# Redesigning a minibinder against a ubiquinone-binding protein

The target was a ubiquinone-binding protein from a Betaproteobacteria bacterium, and the binder was a helical protein of 93 residues.

Target sequence: MKHVIRSVFTPHSASKMYALVNDVASYSKFLPWCSGGEVIEASDTRMKARVDIAYLGIQQSFTTNNALQQDKQIDLALVSGPFSKLTGQWRFTQLGDVGCKVEFELNYAFEGVIGSLVSPVFDRIAATFVDAFVKRADELDIS

Starting design: SKSIPQLVDELLGDISDKPFKKFLAWLKKQAQKAFRAGSAREFRRLRRIYKKQLFGYLNQMQSKGIKVSESTLSHLVMLGEQLRRQGDIAAAN

The predicted pose of the binder on its target:
């Protein structure tokens, strides 16, 4: 079982950061490990989405069912993928008009032969995940 | 509500990071100068600098394992709001 906790302060709004994280279909535009993303089902409070990884010789996909609290929180639960366990949480806290605090927690485990191959690649992905979204927000802040 | 000097003085008591304290002390002096001049332009400039640099200091503190309390965050938010408010007051003159 691996546990990742990352917290970052950013001048971007909670709404902007939430929207970036929730836009799975755009992940492949700026996440170098991501080869695709698809929103399978969505409502105001839930989203089922697939994320495709093509990185360091590994090609894998995973699907999560996400509970959504608009501009505040996204809770991730595993539907399918190489993980034996996957849960996660994004939290976005607006800081007046100066920015927001982005908090990310992820718990995951792999099993079997394929899991052993994927685990080190995913550890790298998880370690850089939050910073990639903040960087994307900076790139898009042109507007 | 608290004045910019009052907010900065409380933050200087809460924050141990010397580069961040130096920045806040500088900001206090510039804000007092802008206030005496009645300069909306200077307050807007100071707010832009504050927003641009604030999160670099906070993330640096966090990377060192220094926890940023909710009280400190509240005062930092209020400081940003006061820079905006003083700029608006100066522009009305």
């Amino acid at each position: 079982m691996k546990h990742v906790i990352r917290s970052v302060f950013t001048p971007h709004s909670a709404s902007k950061m939430y929207a970036l994280v929730n836009d799975v279909a755009s992940y492949s535009k700026f996440l170098p490990w991501c080869s695709g993303g698809e929103v399978i089902e969505a409502s105001d409070t839930r989203m089922k989405a697939r994320v495709d990884i093509a990185y360091l010789g590994i090609q894998q996909s995973f699907t999560t069912n996400n509970a959504l609290q608009q501009d505040k929180q996204i809770d991730l639960a595993l539907v399918s993928g190489p993980f034996s366990k996957l849960t996660g949480q994004w939290r976005f806290t607006q800081l007046g008009d100066v920015g927001c605090k982005v908090e990310f927690e992820l718990n995951y485990a792999f099993e079997g032969v394929i899991g052993s191959l994927v685990s080190p690649v995913f550890d790298r992905i998880a370690a850089t995940f939050v910073d990639a979204f903040v960087k994307r927000a900076d790139e898009l802040d042109i507007s | 509500s608290k004045s910019i000097p009052q907010l900065v003085d409380e933050l200087l008591g809460d924050i141990s990071d010397k580069p961040f304290k130096k920045f806040l002390a500088w900001l206090k002096k510039q804000a007092q100068k802008a206030f005496r001049a009645g300069s909306a332009r200077e307050f807007r400039r100071l707010r832009r600098i504050y927003k641009k640099q604030l999160f670099g200091y906070l993330n640096q503190m966090q990377s060192k394992g220094i926890k940023v309390s909710e009280s400190t965050l509240s005062h930092l938010v209020m400081l940003g709001e006061q820079l905006r408010r003083q700029g608006d007051i100066a522009a009305a003159n």

All structures and binding outcomes here were computed, and none was measured.

The starting binder laid helices 3 and 4 against two target strands and their adjoining loops. Its F55 touched target F9, T10, P11, L95, V98 and G99. Binder L58 and L73 also met target F9, while N59 and Q62 hydrogen-bonded to the target backbone at F9 and S7. Binder K51 and L54 rested on target V98, and V77 on target L95. Binder R47 and R84 formed salt bridges with target D97, whose backbone accepted a hydrogen bond from K51.

## 1. D14->E

The D14->E variant was predicted to bind about as strongly as the start. This helix 1 position kept its negative charge, and neither side chain made steady contact with the target. Binder V68 newly touched target F9, without evident benefit. The starting design was retained.

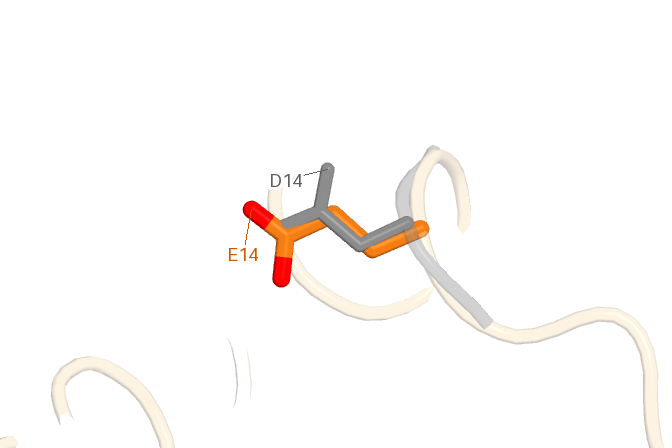
D14->E, with no target residue near enough to draw; close-ups show old side chains in gray, new ones in orange and target residues in blue. Only one of the repeated predictions is pictured each time, with dashes for its possible hydrogen bonds; the discussion ignores those that don't recur across predictions.

## 2. R47->E/Y50->F/F55->S/L58->I

Predicted binding fell sharply with these changes, and no reliable pose emerged. Serine removed the broadly contacting F55 ring, while glutamate put a negative charge where R47 had paired with target D97. Either could have hurt, though the milder changes could not be cleared.

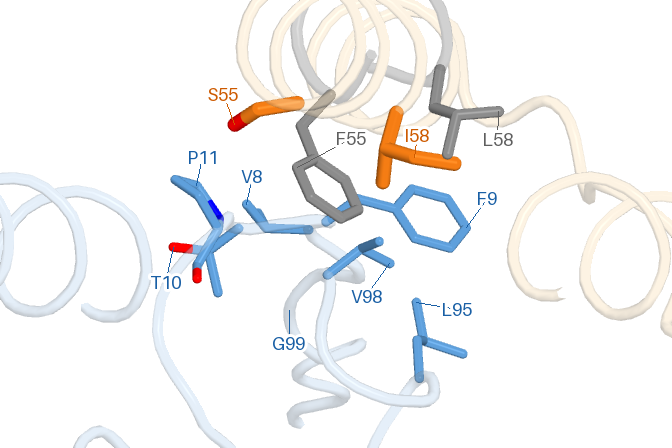
F55->S/L58->I laid onto the earlier pose, near target F9, P11 and V98.

## 3. F55->L/Q62->F/L73->A/R84->E

This was probably a much worse binder, and it could not be placed with confidence. Two side chains that had touched target F9, F55 and L73, became smaller. Position 62 lost its hydrogen-bonding amide, and position 84 took the same charge as its former partner, target D97.

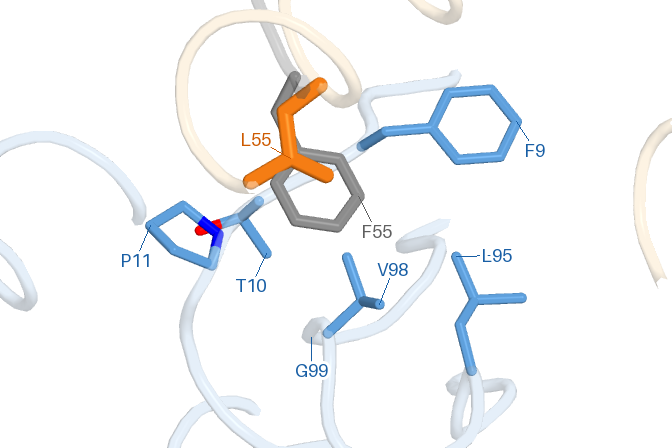
F55->L beside target F9, P11, L95 and V98.

## 4. R47->Y/F55->W/L58->I/L73->N

Modelled binding was greatly diminished here, leaving no dependable pose. Tryptophan may have been too large for the F55 site, and polar asparagine seems a poor replacement for L73 against target F9. No single change could be blamed.

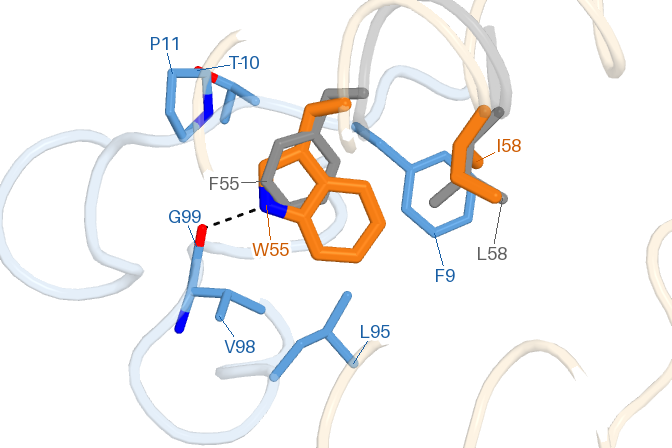
F55->W/L58->I near target F9, P11 and V98.

## 5. R47->Y/F55->N

Expected binding deteriorated steeply after this pair, again without a trustworthy pose. Tyrosine could not preserve the salt bridge to target D97, and asparagine offered a small polar group to the largely nonpolar patch that F55 had covered.

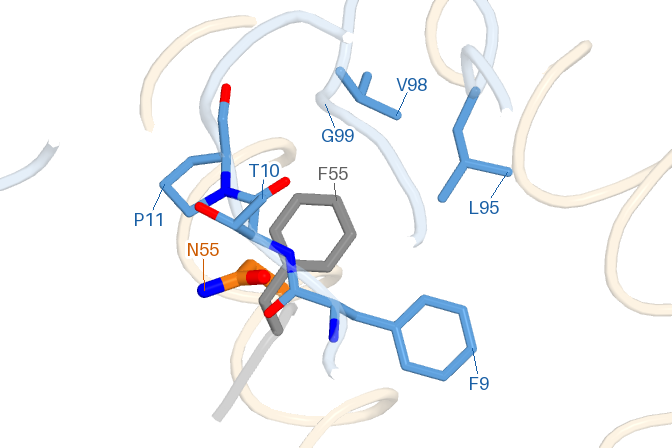
F55->N facing target F9, P11, L95 and V98.

## 6. F35->K/R47->W

This variant was predicted to bind much more strongly and became the best design so far. Position 35, on helix 2, had no steady target contact before or after. W47 gave up the salt bridge and only grazed target D97 and V98.

Binder E81 gained a hydrogen bond to the target D97 backbone, despite their like charges, while K51 lost its own and L73 left target F9. These contacts did not readily explain the gain, but the R47 salt bridge was evidently dispensable.

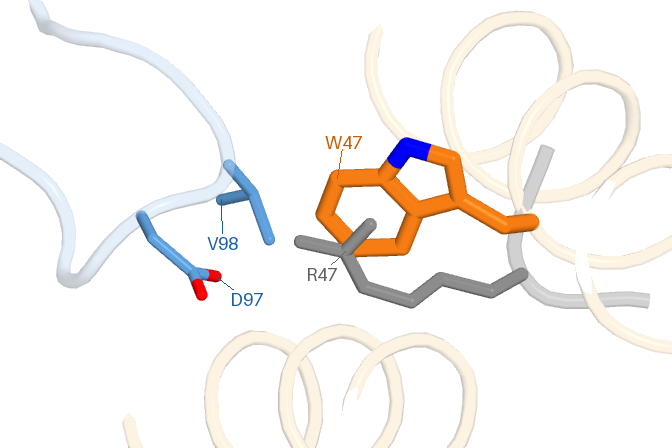
R47->W beside target D97 and V98.

## 7. Q62->R

Q62->R brought a large drop in computed binding. Arginine kept the backbone hydrogen bond to target S7, but touched V8 instead of F9 and came close to target R6. Repulsion between the arginines plausibly contributed. Binder E81 also lost its backbone hydrogen bond.

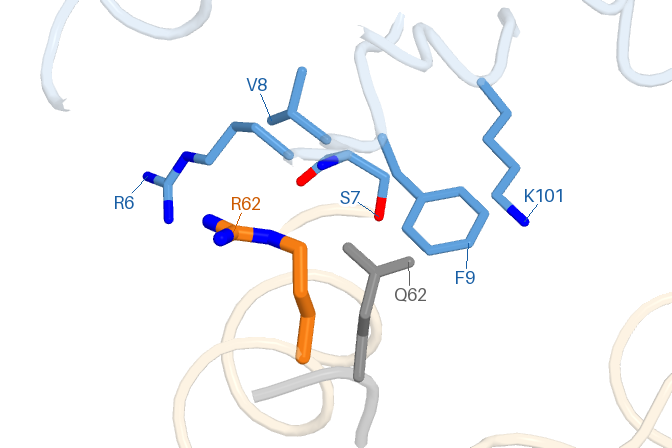
Q62->R near target R6, S7, V8 and F9.

## 8. W47->L

W47->L probably made a better binder, and it was carried forward. Leucine made no steady target contact, but binder K51 gained a hydrogen bond to the target V98 backbone and R84 settled against target D97. Removing the bulky ring may have let these neighbours fit better.

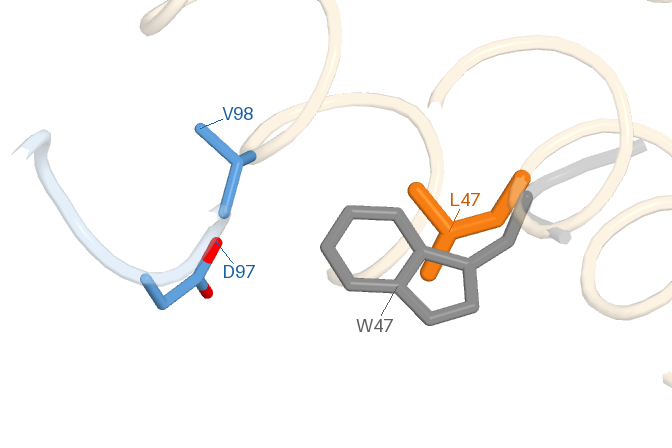
W47->L near target D97 and V98.

## 9. N59->V/Q62->V/E81->H/R84->N

These changes greatly weakened predicted binding and left the pose uncertain. The valines could not reproduce the side-chain hydrogen bonds to the target backbone at F9 and S7. On helix 4, both residues engaging target D97 were replaced, so both ends of the interface were altered at once.

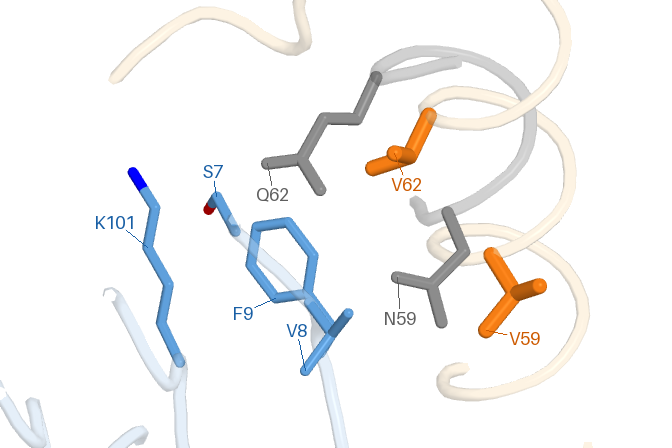
N59->V/Q62->V beside target S7, V8 and F9.

## 10. K51->H/V77->P/E81->D/R84->Q

Modelled binding declined severely, with no credible pose. V77 had rested on target L95 and V98, and proline, lacking a backbone NH, may have distorted helix 4. The other changes all replaced residues that had bonded to target D97 or V98.

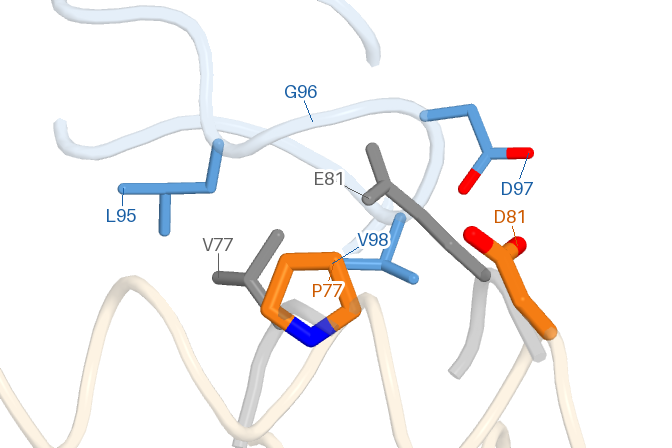
V77->P/E81->D near target L95, G96, D97 and V98.

## 11. L54->M/R84->K

This variant was expected to bind about as strongly as the best design so far, and was not adopted. Methionine lay against target V98, which L54 had by now only brushed, while lysine lost the salt bridge to target D97. The effects may have cancelled, or both may have been small.

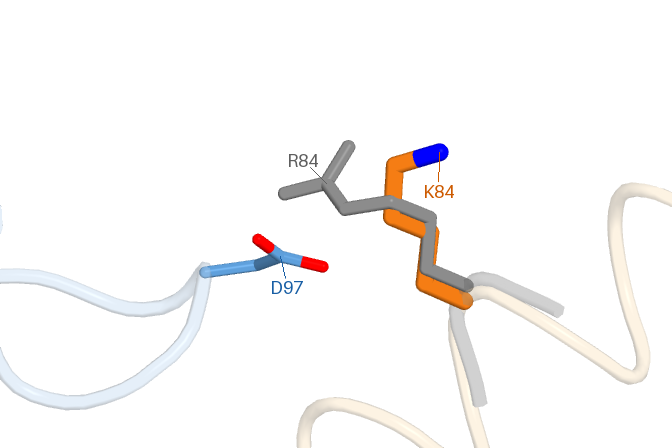
R84->K near target D97.

## 12. K51->Y/R84->K

Computed binding decreased heavily. Tyrosine still touched target V98 but lost the backbone hydrogen bond, and K84 again made no steady contact. Binder Q62 and E81 also lost their backbone hydrogen bonds. Since R84->K had been tolerated alongside L54->M, the bulky tyrosine was the likelier cause.

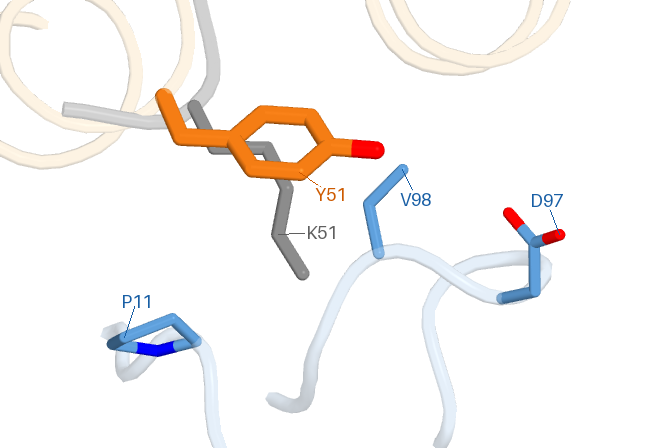
K51->Y beside target P11, D97 and V98.

## 13. K51->N/F55->S

This was probably a far worse binder, and its pose changed. N51 moved from target V98 to S7 and V8. S55 touched target F9 and hydrogen-bonded to target K101, but lost T10, P11 and V98. The phenylalanine ring may have been what held helix 3 in register.

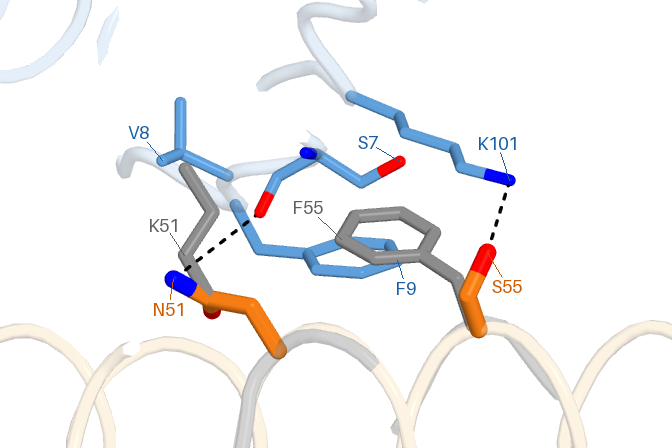
K51->N/F55->S near target S7, V8, F9 and K101, with the old binder laid onto the new pose.

## 14. D14->E/S16->K/K51->L/S63->A

Predicted binding was essentially unaffected, so these changes were left behind. Positions 14, 16 and 63 made no steady target contacts. L51 still lay against target V98 without a hydrogen bond, suggesting that an aliphatic contact could suffice there.

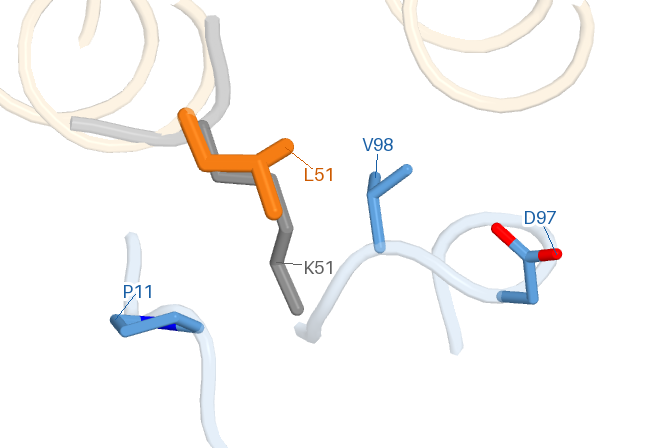
K51->L beside target P11, D97 and V98.

## 15. L58->Q

Expected binding deteriorated greatly after L58->Q, and no reliable pose remained. Leucine had offered a nonpolar surface to the ring of target F9. Glutamine is similar in size but polar, so this single change suggested that the contact needed to be hydrophobic.

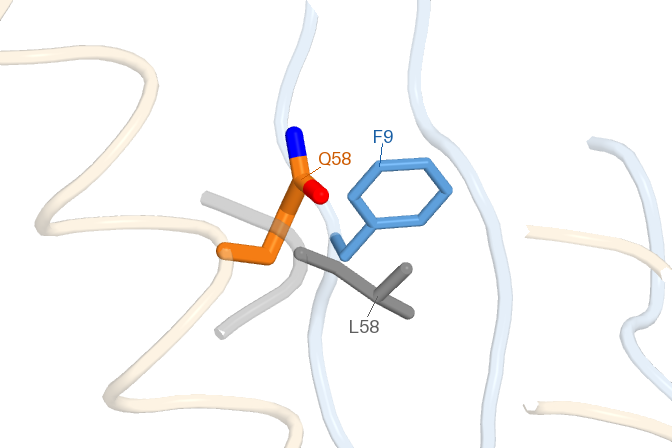
L58->Q beside target F9.

## 16. N59->L

The N59->L variant was predicted to bind much less strongly. Leucine lost both the backbone hydrogen bond and the contact with target F9, and binder Q62 no longer packed against target S7 or F9. New contacts at target V98 and G96 did not compensate. The asparagine amide probably anchored the helix to the strand.

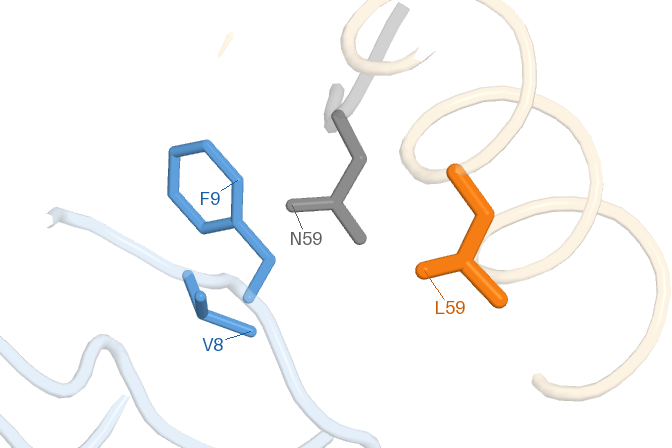
N59->L near target V8 and F9.

## 17. D14->E/L47->R/G56->A/Q62->L

Computed binding increased, and this became the best design so far. L62 traded a hydrogen bond for nonpolar contact along target S7, V8 and F9. The restored R47 formed a salt bridge and a backbone hydrogen bond with target D97. E14 and A56 made no steady target contact, although alanine may have stabilized helix 3. The individual contributions could not be separated.

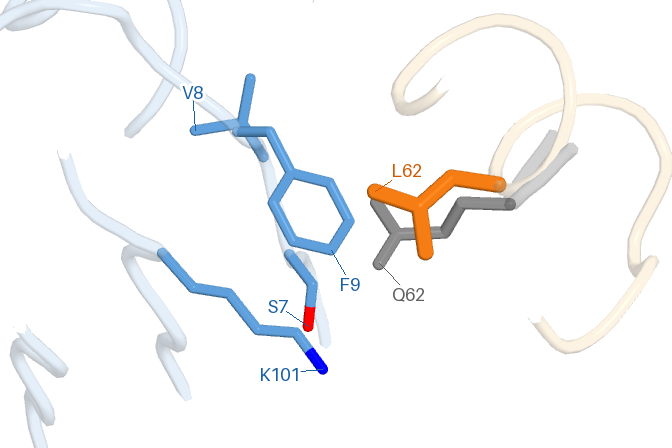
Q62->L beside target S7, V8 and F9.

## 18. R47->K/G80->A/E81->Q/R84->E

This was probably a worse binder, and it was set aside. K47 kept the salt bridge to target D97, but positions 47 and 81 lost their backbone hydrogen bonds, as did K51. A80 only skimmed target V98. E84 replaced attraction to target D97 with a like charge, a plausible contributor.

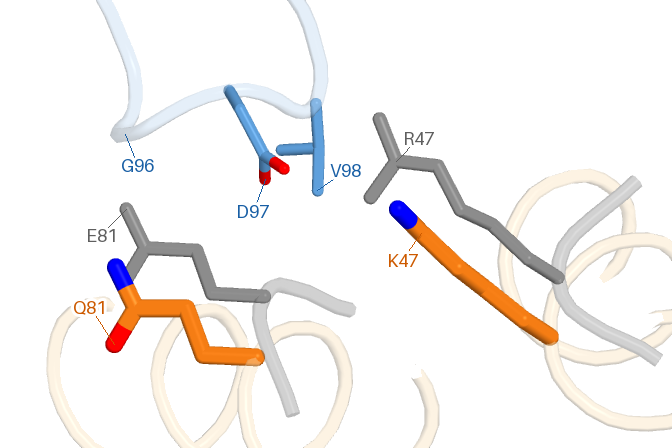
R47->K/E81->Q near target G96, D97 and V98.

## What this target wants

The overall best was design 17, which had a confidently modelled interface and was predicted to bind far better than the start. It differed from the start by D14->E/F35->K/G56->A/Q62->L.

Final design: SKSIPQLVDELLGEISDKPFKKFLAWLKKQAQKAKRAGSAREFRRLRRIYKKQLFAYLNQMLSKGIKVSESTLSHLVMLGEQLRRQGDIAAAN

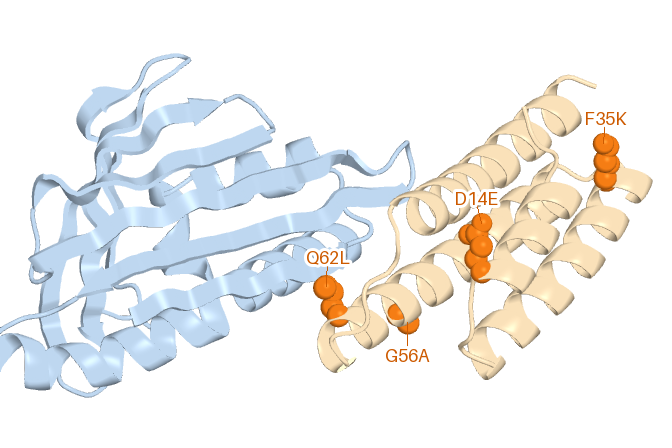
The final complex, with the target pale blue, the binder pale orange and side chains that differ from the start as orange spheres.

The predictions favor a hydrophobic core around target F9, P11 and V98, built on binder F55 and L58 and flanked by L73 and V77. Every design replacing F55 fared far worse, though always with other changes. Single changes gave firmer support for nonpolar leucine at binder position 58 and hydrogen-bonding asparagine at 59.

At binder position 62 they favor leucine or glutamine and disfavor a positive charge near target R6. Position 51 accepted lysine or leucine against target V98, while tyrosine looked unsuitable.

Around target D97, the favored arrangement has binder R47 and R84 forming salt bridges and E81 bonding to the backbone. Neither salt bridge appeared essential, but the predictions argue against glutamate at 47 or 84 and proline at 77, each seen only in combinations.